# Mutating a nanobody against an Agarivorans Tsi6 domain-containing protein

The target was a Tsi6 domain-containing protein from Agarivorans.

Target sequence, possibly a single domain: MNYSKLSASSGLALVEFSKKNISSIEEAIYDSILAQLTFISDEAKQGRNPRTSLPKGKTFTYGVLASRNFASPEELKLKGLLDEVTSHLYPEDYQ

Starting nanobody, numbered sequentially along the chain: EVQLVESGGGLVQPGGSLRLSCAASGRTFSSNFMGWYRQAPGKGRELVAGIDSLGDPIGYADSVKGRFTISRDNAKNTLYLQMNSLRPEDTAVYYCAFSTRDSSSPEVKFFIYWGQGTLVTVSS

Folding the sequences together gives this model.
Amino acid sequence: MNYSKLSASSGLALVEFSKKNISSIEEAIYDSILAQLTFISDEAKQGRNPRTSLPKGKTFTYGVLASRNFASPEELKLKGLLDEVTSHLYPEDYQ
Amino acid sequence: EVQLVESGGGLVQPGGSLRLSCAASGRTFSSNFMGWYRQAPGKGRELVAGIDSLGDPIGYADSVKGRFTISRDNAKNTLYLQMNSLRPEDTAVYYCAFSTRDSSSPEVKFFIYWGQGTLVTVSS
């Protein structure tokens, strides 16, 4: 896992996602994605694998939340930032 | 449970300074993200500044770079925002936010706790 790239991508996603008007996305969905990004960014910056903090067989859910709830052009740009985070968080899926 | 209380808001003239504080009651969050957000009338909430568990800033909104400084005191479980060179566009309700995860159940859940907000008004 490339922690420098994961930290950079999750940090960018966090900042850009935080600029979004919260009323345009359901609050519970917004809060869940934001909390996951803050956790991933904090762990990656410290050189720790965020996935090891999850129970066995569990994955982060921000991708599914975005896939189900994002549709506008601006929302799809944010989803692209989340997809970039996923590429560094699950690099084995991007060989 | 975590409860967050902001303080330090008020009325200040343009060019003035304020220092915001956010004290958490309950558990210590020395390993979690903390951040300041603001919401101006008729607008959505936006990130002003974030800080990681090591006390390193994650980022500042472009509009506040060089004027605002985020810091935290993990021993006091308190988040700070030093606001200098204040301008009318900084007028907003400022919220602190602490992120955490809850692994006390079979499912790991990620939360953000929000404070009640403190009003900052910059007006001549």
């Amino acid at each position: 896992m490339n922690y420098s790239k994961l930290s950079a991508s999750s940090g960018l996603a966090l900042v850009e996602f935080s600029k979004k008007n919260i009323s345009s996305i359901e609050e519970a969905i917004y809060d869940s994605i934001l909390a996951q990004l803050t956790f991933i960014s904090d762990e990656a910056k410290q050189g720790r694998n965020p996935r090891t903090s999850l129970p066995k067989g569990k994955t982060f859910t921000y991708g599914v939340l975005a896939s189900r709830n994002f549709a506008s052009p601006e929302e799809l740009k944010l989803k692209g930032l989340l997809d970039e985070v996923t590429s560094h968080l699950y690099p084995e899926d991007y060989q | 449970e975590v409860q967050l209380v902001e303080s330090g808001g008020g009325l200040v003239q343009p060019g003035g300074s304020l220092r915001l504080s956010c004290a958490a009651s309950g558990r210590t969050f020395s390993s979690n993200f903390m951040g300041w957000y603001r919401q101006a009338p008729g607008k959505g909430r936006e990130l002003v500044a974030g800080i990681d568990s090591l006390g390193d800033p994650i980022g500042y909104a472009d509009s506040v770079k060089g004027r605002f400084t985020i810091s935290r005191d993990n021993a006091k479980n308190t988040l700070y925002l030093q606001m200098n060179s204040l301008r009318p566009e900084d007028t907003a309700v400022y919220y602190c936010a602490f992120s955490t995860r809850d692994s006390s159940s079979p499912e790991v859940k990620f939360f953000i706790y929000w404070g009640q907000g403190t009003l900052v008004t910059v007006s001549s």

Nothing here was measured; all structures and outcomes came from a structure prediction model.

## 1. F33Y+I58T

Predicted binding was reduced by F33Y+I58T, so the starting design remained the reference. In CDR1, Phe33 lay against target Leu14 and Thr38; tyrosine kept both contacts and also reached target Asp42. In CDR2, Ile58 only grazed target Leu14 and Lys45, and threonine made no lasting contact. Both mutations added polarity, but their effects could not be separated.

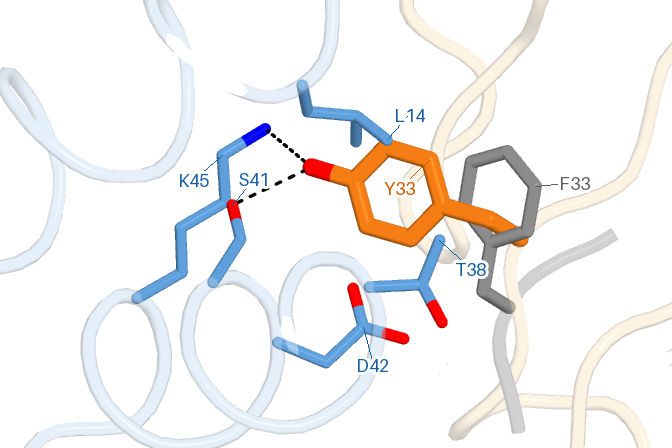
F33Y beside target Leu14, Thr38, Ser41, Asp42 and Lys45, with the old side chain gray, the new one orange and target residues blue. Throughout, dashed lines are the polar contacts of just the one model drawn; the description keeps to bonds found in a majority of the models.

## 2. F110W

The F110W variant ranked lower than the reference. Phe110 in CDR3 nestled among target Ala35, Gln36, Phe39, Leu54 and Phe60, a largely hydrophobic site. Tryptophan retained these neighbors and added target Ser32, but binder Ser53 lost its hydrogen bond to target Gln46. The larger ring may have fitted only by disturbing another part of the interface.

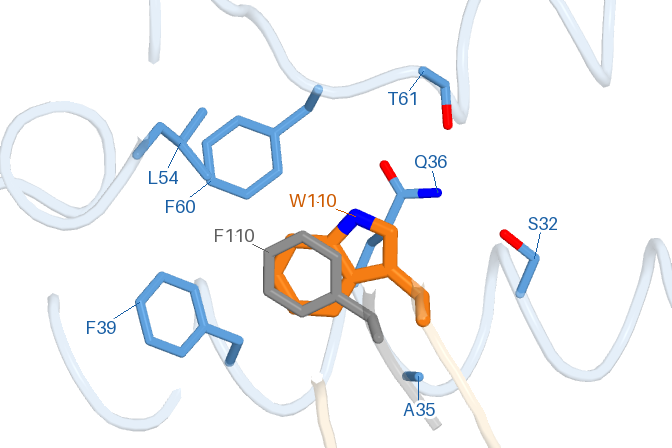
F110W among target Ser32, Ala35, Gln36, Phe39, Leu54, Phe60 and Thr61.

## 3. N32Y

With N32Y, predicted affinity rose, and this variant became the reference. Asn32 in CDR1 had merely brushed target Asp42. Tyrosine rested against target Thr38, Phe39 and Asp42 and hydrogen-bonded to the backbone of Ala35, while binder Arg101 gained packing against target Ser53. The longer side chain probably helped by covering the helix surface with its ring and supplying a polar anchor at its tip.

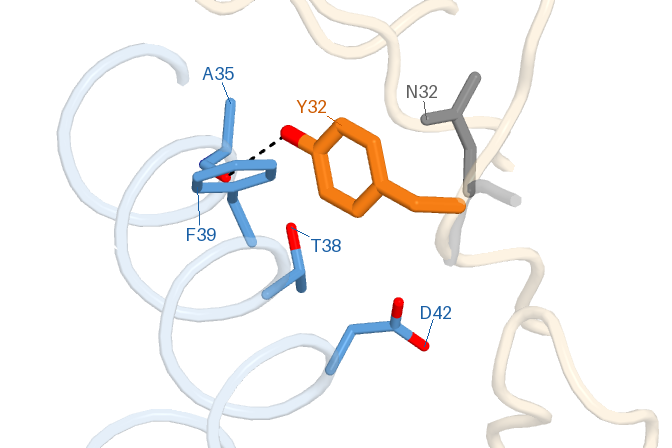
N32Y with target Ala35, Thr38, Phe39 and Asp42.

## 4. I112R

I112R was computed to be strongly unfavorable. Ile112 in CDR3 had leaned on target Asp31 and Leu34, whereas the arginine variant could not be placed reliably on the target. Although the nearby aspartate might seem to invite a positive charge, a compact hydrophobic side chain against the leucine was probably worth more.

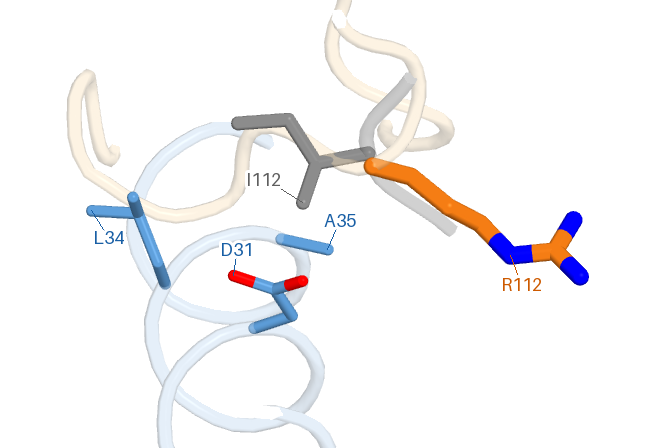
I112R, laid onto the earlier design's pose, with target Asp31, Leu34 and Ala35.

## 5. F33G

Predicted affinity fell sharply with F33G. In the reference, binder Phe33 covered target Thr38; with glycine, the model found no convincing arrangement of the complex. Removing the ring presumably left a gap at the interface and may also have loosened CDR1.

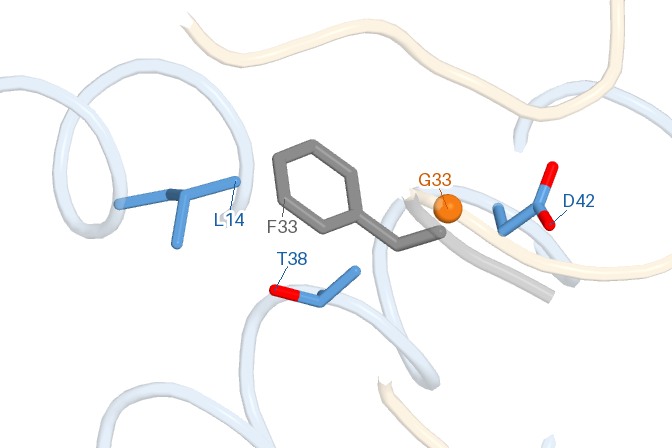
F33G near target Leu14, Thr38 and Asp42.

## 6. L54G

L54G left predicted binding essentially unchanged and was not carried forward. Leu54 in CDR2 had rested on target Gln46. Glycine scarcely reached that residue, and binder Ser53 lost its hydrogen bond to it. Contacts with this glutamine therefore appeared to contribute little, which also suggested that losing the same bond did not by itself explain F110W.

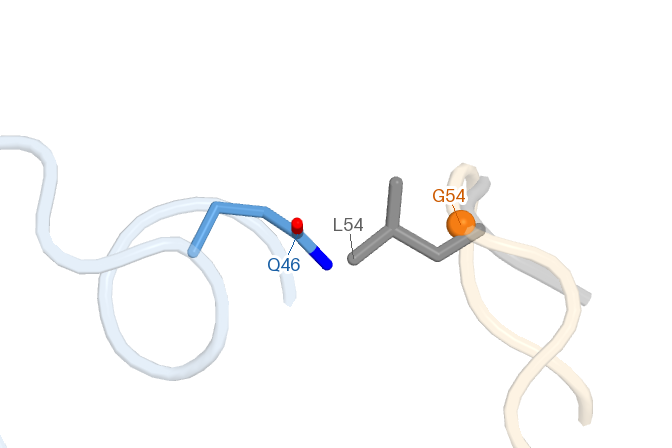
L54G next to target Gln46.

## 7. F33P+S53T

The pair F33P+S53T came out far behind in the prediction. Binder Phe33 had contacted target Thr38, and Ser53 in CDR2 had hydrogen-bonded to target Asp42 and Gln46. The variant gave no trustworthy complex to compare. Proline could have distorted the backbone, or threonine's extra methyl could have crowded the polar contacts, but neither was tested alone.

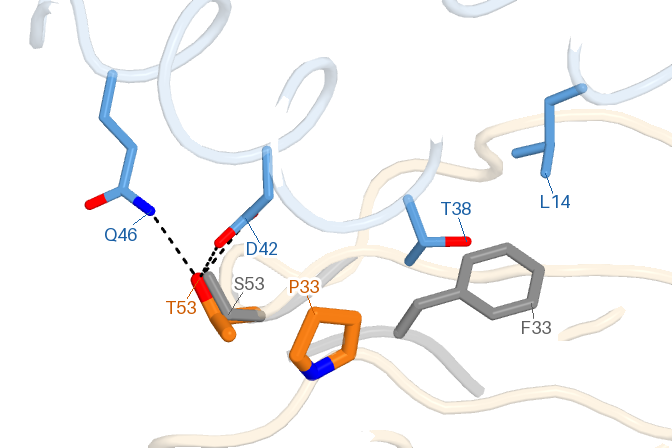
F33P+S53T with target Leu14, Thr38, Asp42 and Gln46.

## 8. R101G

R101G greatly reduced predicted binding. Arg101 in CDR3 had stretched across target Phe39 and Ser53, hydrogen-bonding to the serine. With glycine there, the nanobody's placement became uncertain. Arginine offers both a long nonpolar stem and a polar tip, and losing them together, perhaps with added loop flexibility, plausibly accounted for the drop.

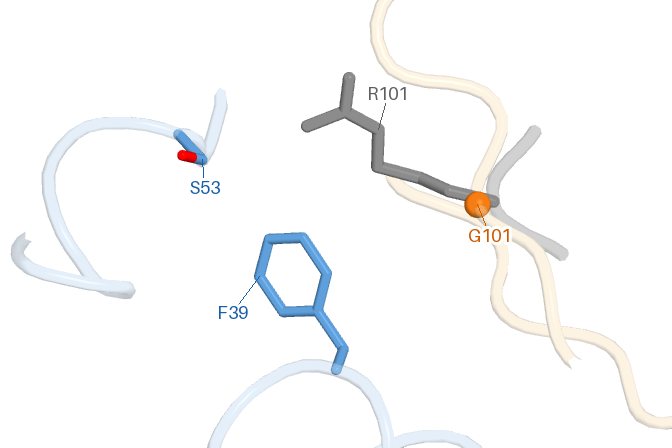
R101G beside target Phe39 and Ser53.

## 9. F111H

The F111H variant ranked about level with the reference, which was kept. Phe111 in CDR3 made only glancing contact with target Ala35, as did histidine. Despite sitting between two well-engaged binder residues, this side chain seemed too peripheral for a smaller, more polar ring to matter.

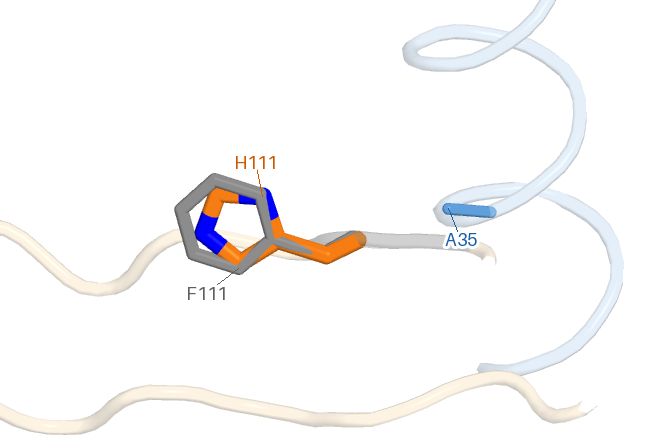
F111H near target Ala35.

## 10. F111Y

F111Y was computed to be roughly neutral and was also left behind. Tyrosine skimmed target Ala35 just as phenylalanine had, and its hydroxyl found no target partner. Binder Arg101 lost its packing against target Ser53 at no evident cost.

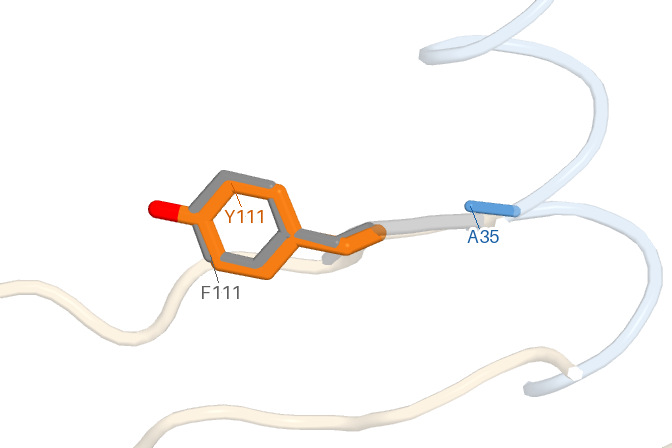
F111Y near target Ala35.

## 11. S99F+S103L

Predicted binding was improved by S99F+S103L, and both CDR3 mutations entered the reference. Ser99 had hydrogen-bonded to target Thr38; phenylalanine traded that bond for packing across target Leu34, Ala35 and Thr38. Ser103 had lacked a steady partner, whereas leucine reached target Pro55.

The nanobody also shifted, bringing its Val108 against target Lys58 and its Ile112 against target Ala35. Binder Tyr37 lost a hydrogen bond to target Ser18, and target Asp42 was no longer close to either binder Tyr32 or the like charge of binder Asp52. Greater hydrophobic coverage was a likely benefit, though neither mutation could be credited individually.

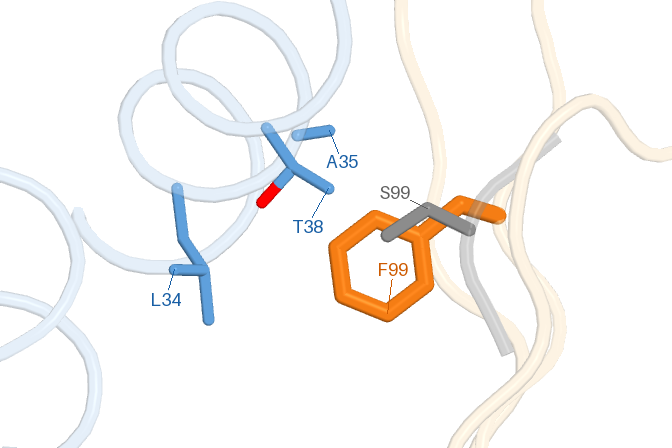
S99F with target Leu34, Ala35 and Thr38.

## 12. Y32N

The reversion Y32N ranked lower, so tyrosine stayed. Asparagine hardly reached target Asp42 and gave up both the hydrogen bond to the target Ala35 backbone and the contact with Phe39. The nanobody moved, gaining contacts that included a salt bridge from its framework Arg45 to target Glu27, but its Leu103 left target Pro55 and its Ile112 left target Ala35. Tyrosine thus appeared to help seat CDR3 as well as making its own contacts.

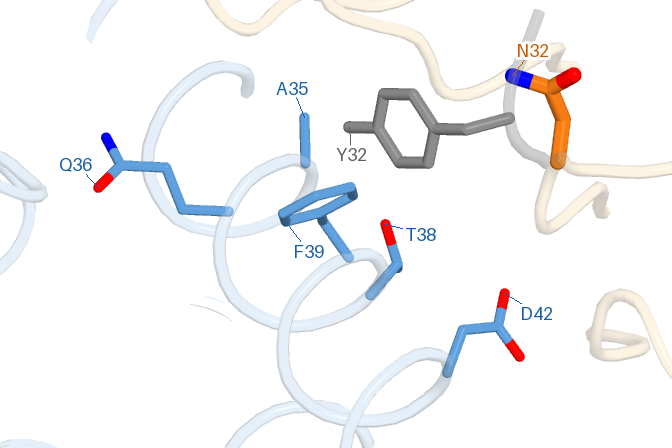
Y32N among target Ala35, Gln36, Thr38, Phe39 and Asp42.

## 13. D52N

D52N came out ahead in the prediction and became the reference. The CDR2 side chain itself did little directly: aspartate had grazed target Gln46, and asparagine grazed target Asp42. However, neighboring binder Ser53 gained backbone and side-chain hydrogen bonds to Asp42, and binder Tyr32 settled against target Thr38. Removing a negative charge probably made it easier for the loop to approach the target's carboxylate.

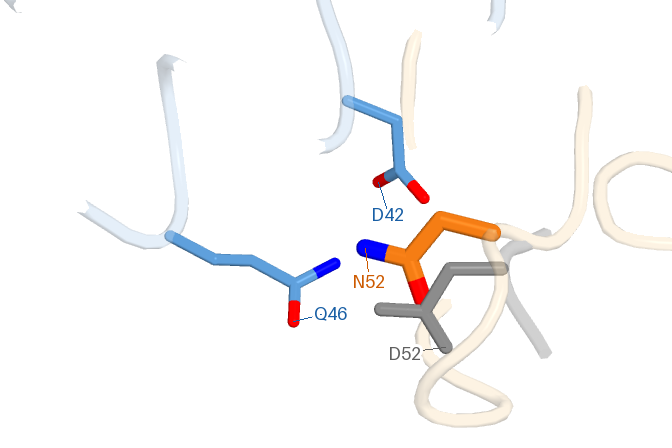
D52N beside target Asp42 and Gln46.

## 14. F110M

With F110M, predicted affinity fell steeply. Binder Phe110 had still occupied the site lined by target Ala35, Gln36, Phe39, Leu54 and Phe60, and methionine yielded no dependable binding geometry. Together with the tryptophan result, this suggested that hydrophobicity alone was insufficient and that the site suited the size and flat shape of a phenyl ring.

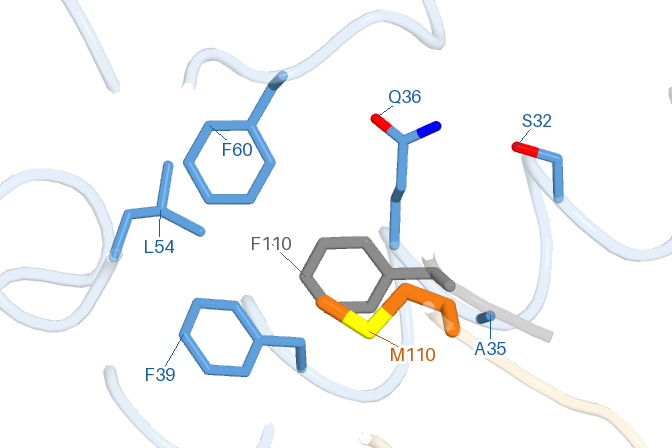
F110M among target Ser32, Ala35, Gln36, Phe39, Leu54 and Phe60.

## 15. F33I

F33I was computed to be unfavorable. Isoleucine preserved phenylalanine's contact with target Thr38 and added one with Asp42. Binder Tyr37, Arg45 and Asn52 gained interactions with target Leu34, Glu27 and Asp42, respectively. Yet binder Tyr32 lost its hydrogen bond to target Ala35 and its packing against Thr38 and Phe39. The branched side chain may have unseated its neighbor, at a cost the new contacts did not repay.

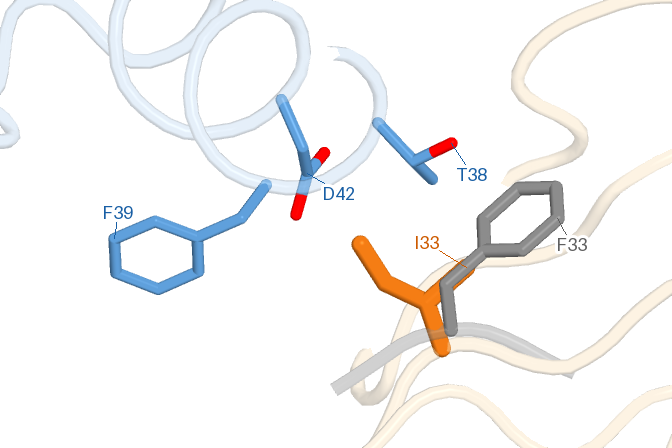
F33I with target Thr38, Phe39 and Asp42.

## 16. R101L

The R101L variant ranked far lower than the reference. Leucine still touched target Phe39 but could not reproduce arginine's hydrogen bond to the backbone of target Ser53. Farther away, binder Arg45 lost its hydrogen bond to the target Ser18 backbone and its packing against Lys19 and Lys20. Since glycine had also fared badly, arginine's reach and charged, hydrogen-bonding tip seemed to matter beyond its nonpolar stem.

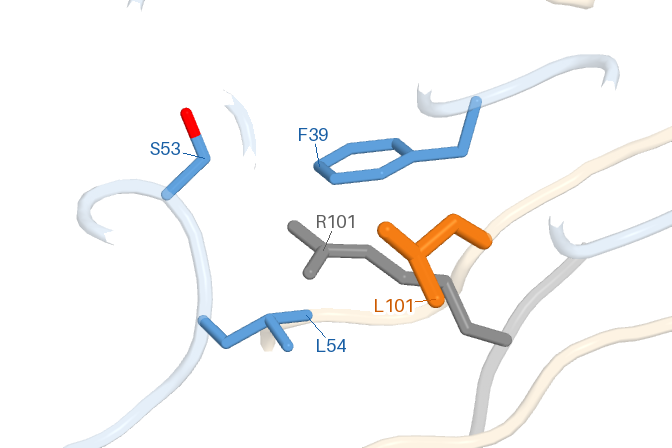
R101L beside target Phe39, Ser53 and Leu54.

## The final design and what the predictions favored

The best design carried N32Y+D52N+S99F+S103L. It ranked far higher than the starting nanobody, and its interface was predicted with confidence.

Final sequence: EVQLVESGGGLVQPGGSLRLSCAASGRTFSSYFMGWYRQAPGKGRELVAGINSLGDPIGYADSVKGRFTISRDNAKNTLYLQMNSLRPEDTAVYYCAFFTRDLSSPEVKFFIYWGQGTLVTVSS

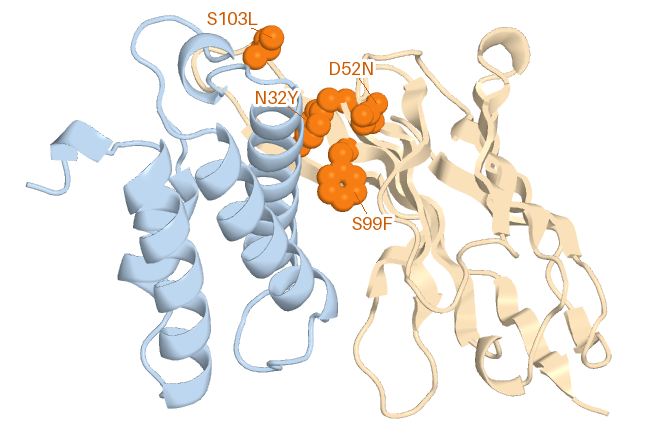
The whole final complex, with the target pale blue, the binder pale orange and side chains that differ from the start as orange spheres.

The predictions favored aromatic and hydrophobic coverage of the target helix around Leu34, Ala35, Thr38 and Phe39. On the binder, that meant phenylalanine at 110 and 33, isoleucine at 112, and a tyrosine at 32 that both packed and hydrogen-bonded. Phe99 and Leu103 were favored as a pair, extending coverage from this helix to target Pro55.

The preferred polar features were binder Arg101, bridging target Phe39 and the target Ser53 backbone, and a neutral asparagine at binder position 52, beside the serine that engaged target Asp42. Binder positions 54 and 111 tolerated the replacements tried without gaining from them.

The predictions argued against replacing the phenyl rings at binder positions 33 and 110, shortening Tyr32 or Arg101, placing arginine at 112, or keeping a negative charge at 52. Extra contacts alone were no guarantee of better predicted binding, particularly when existing anchors were displaced.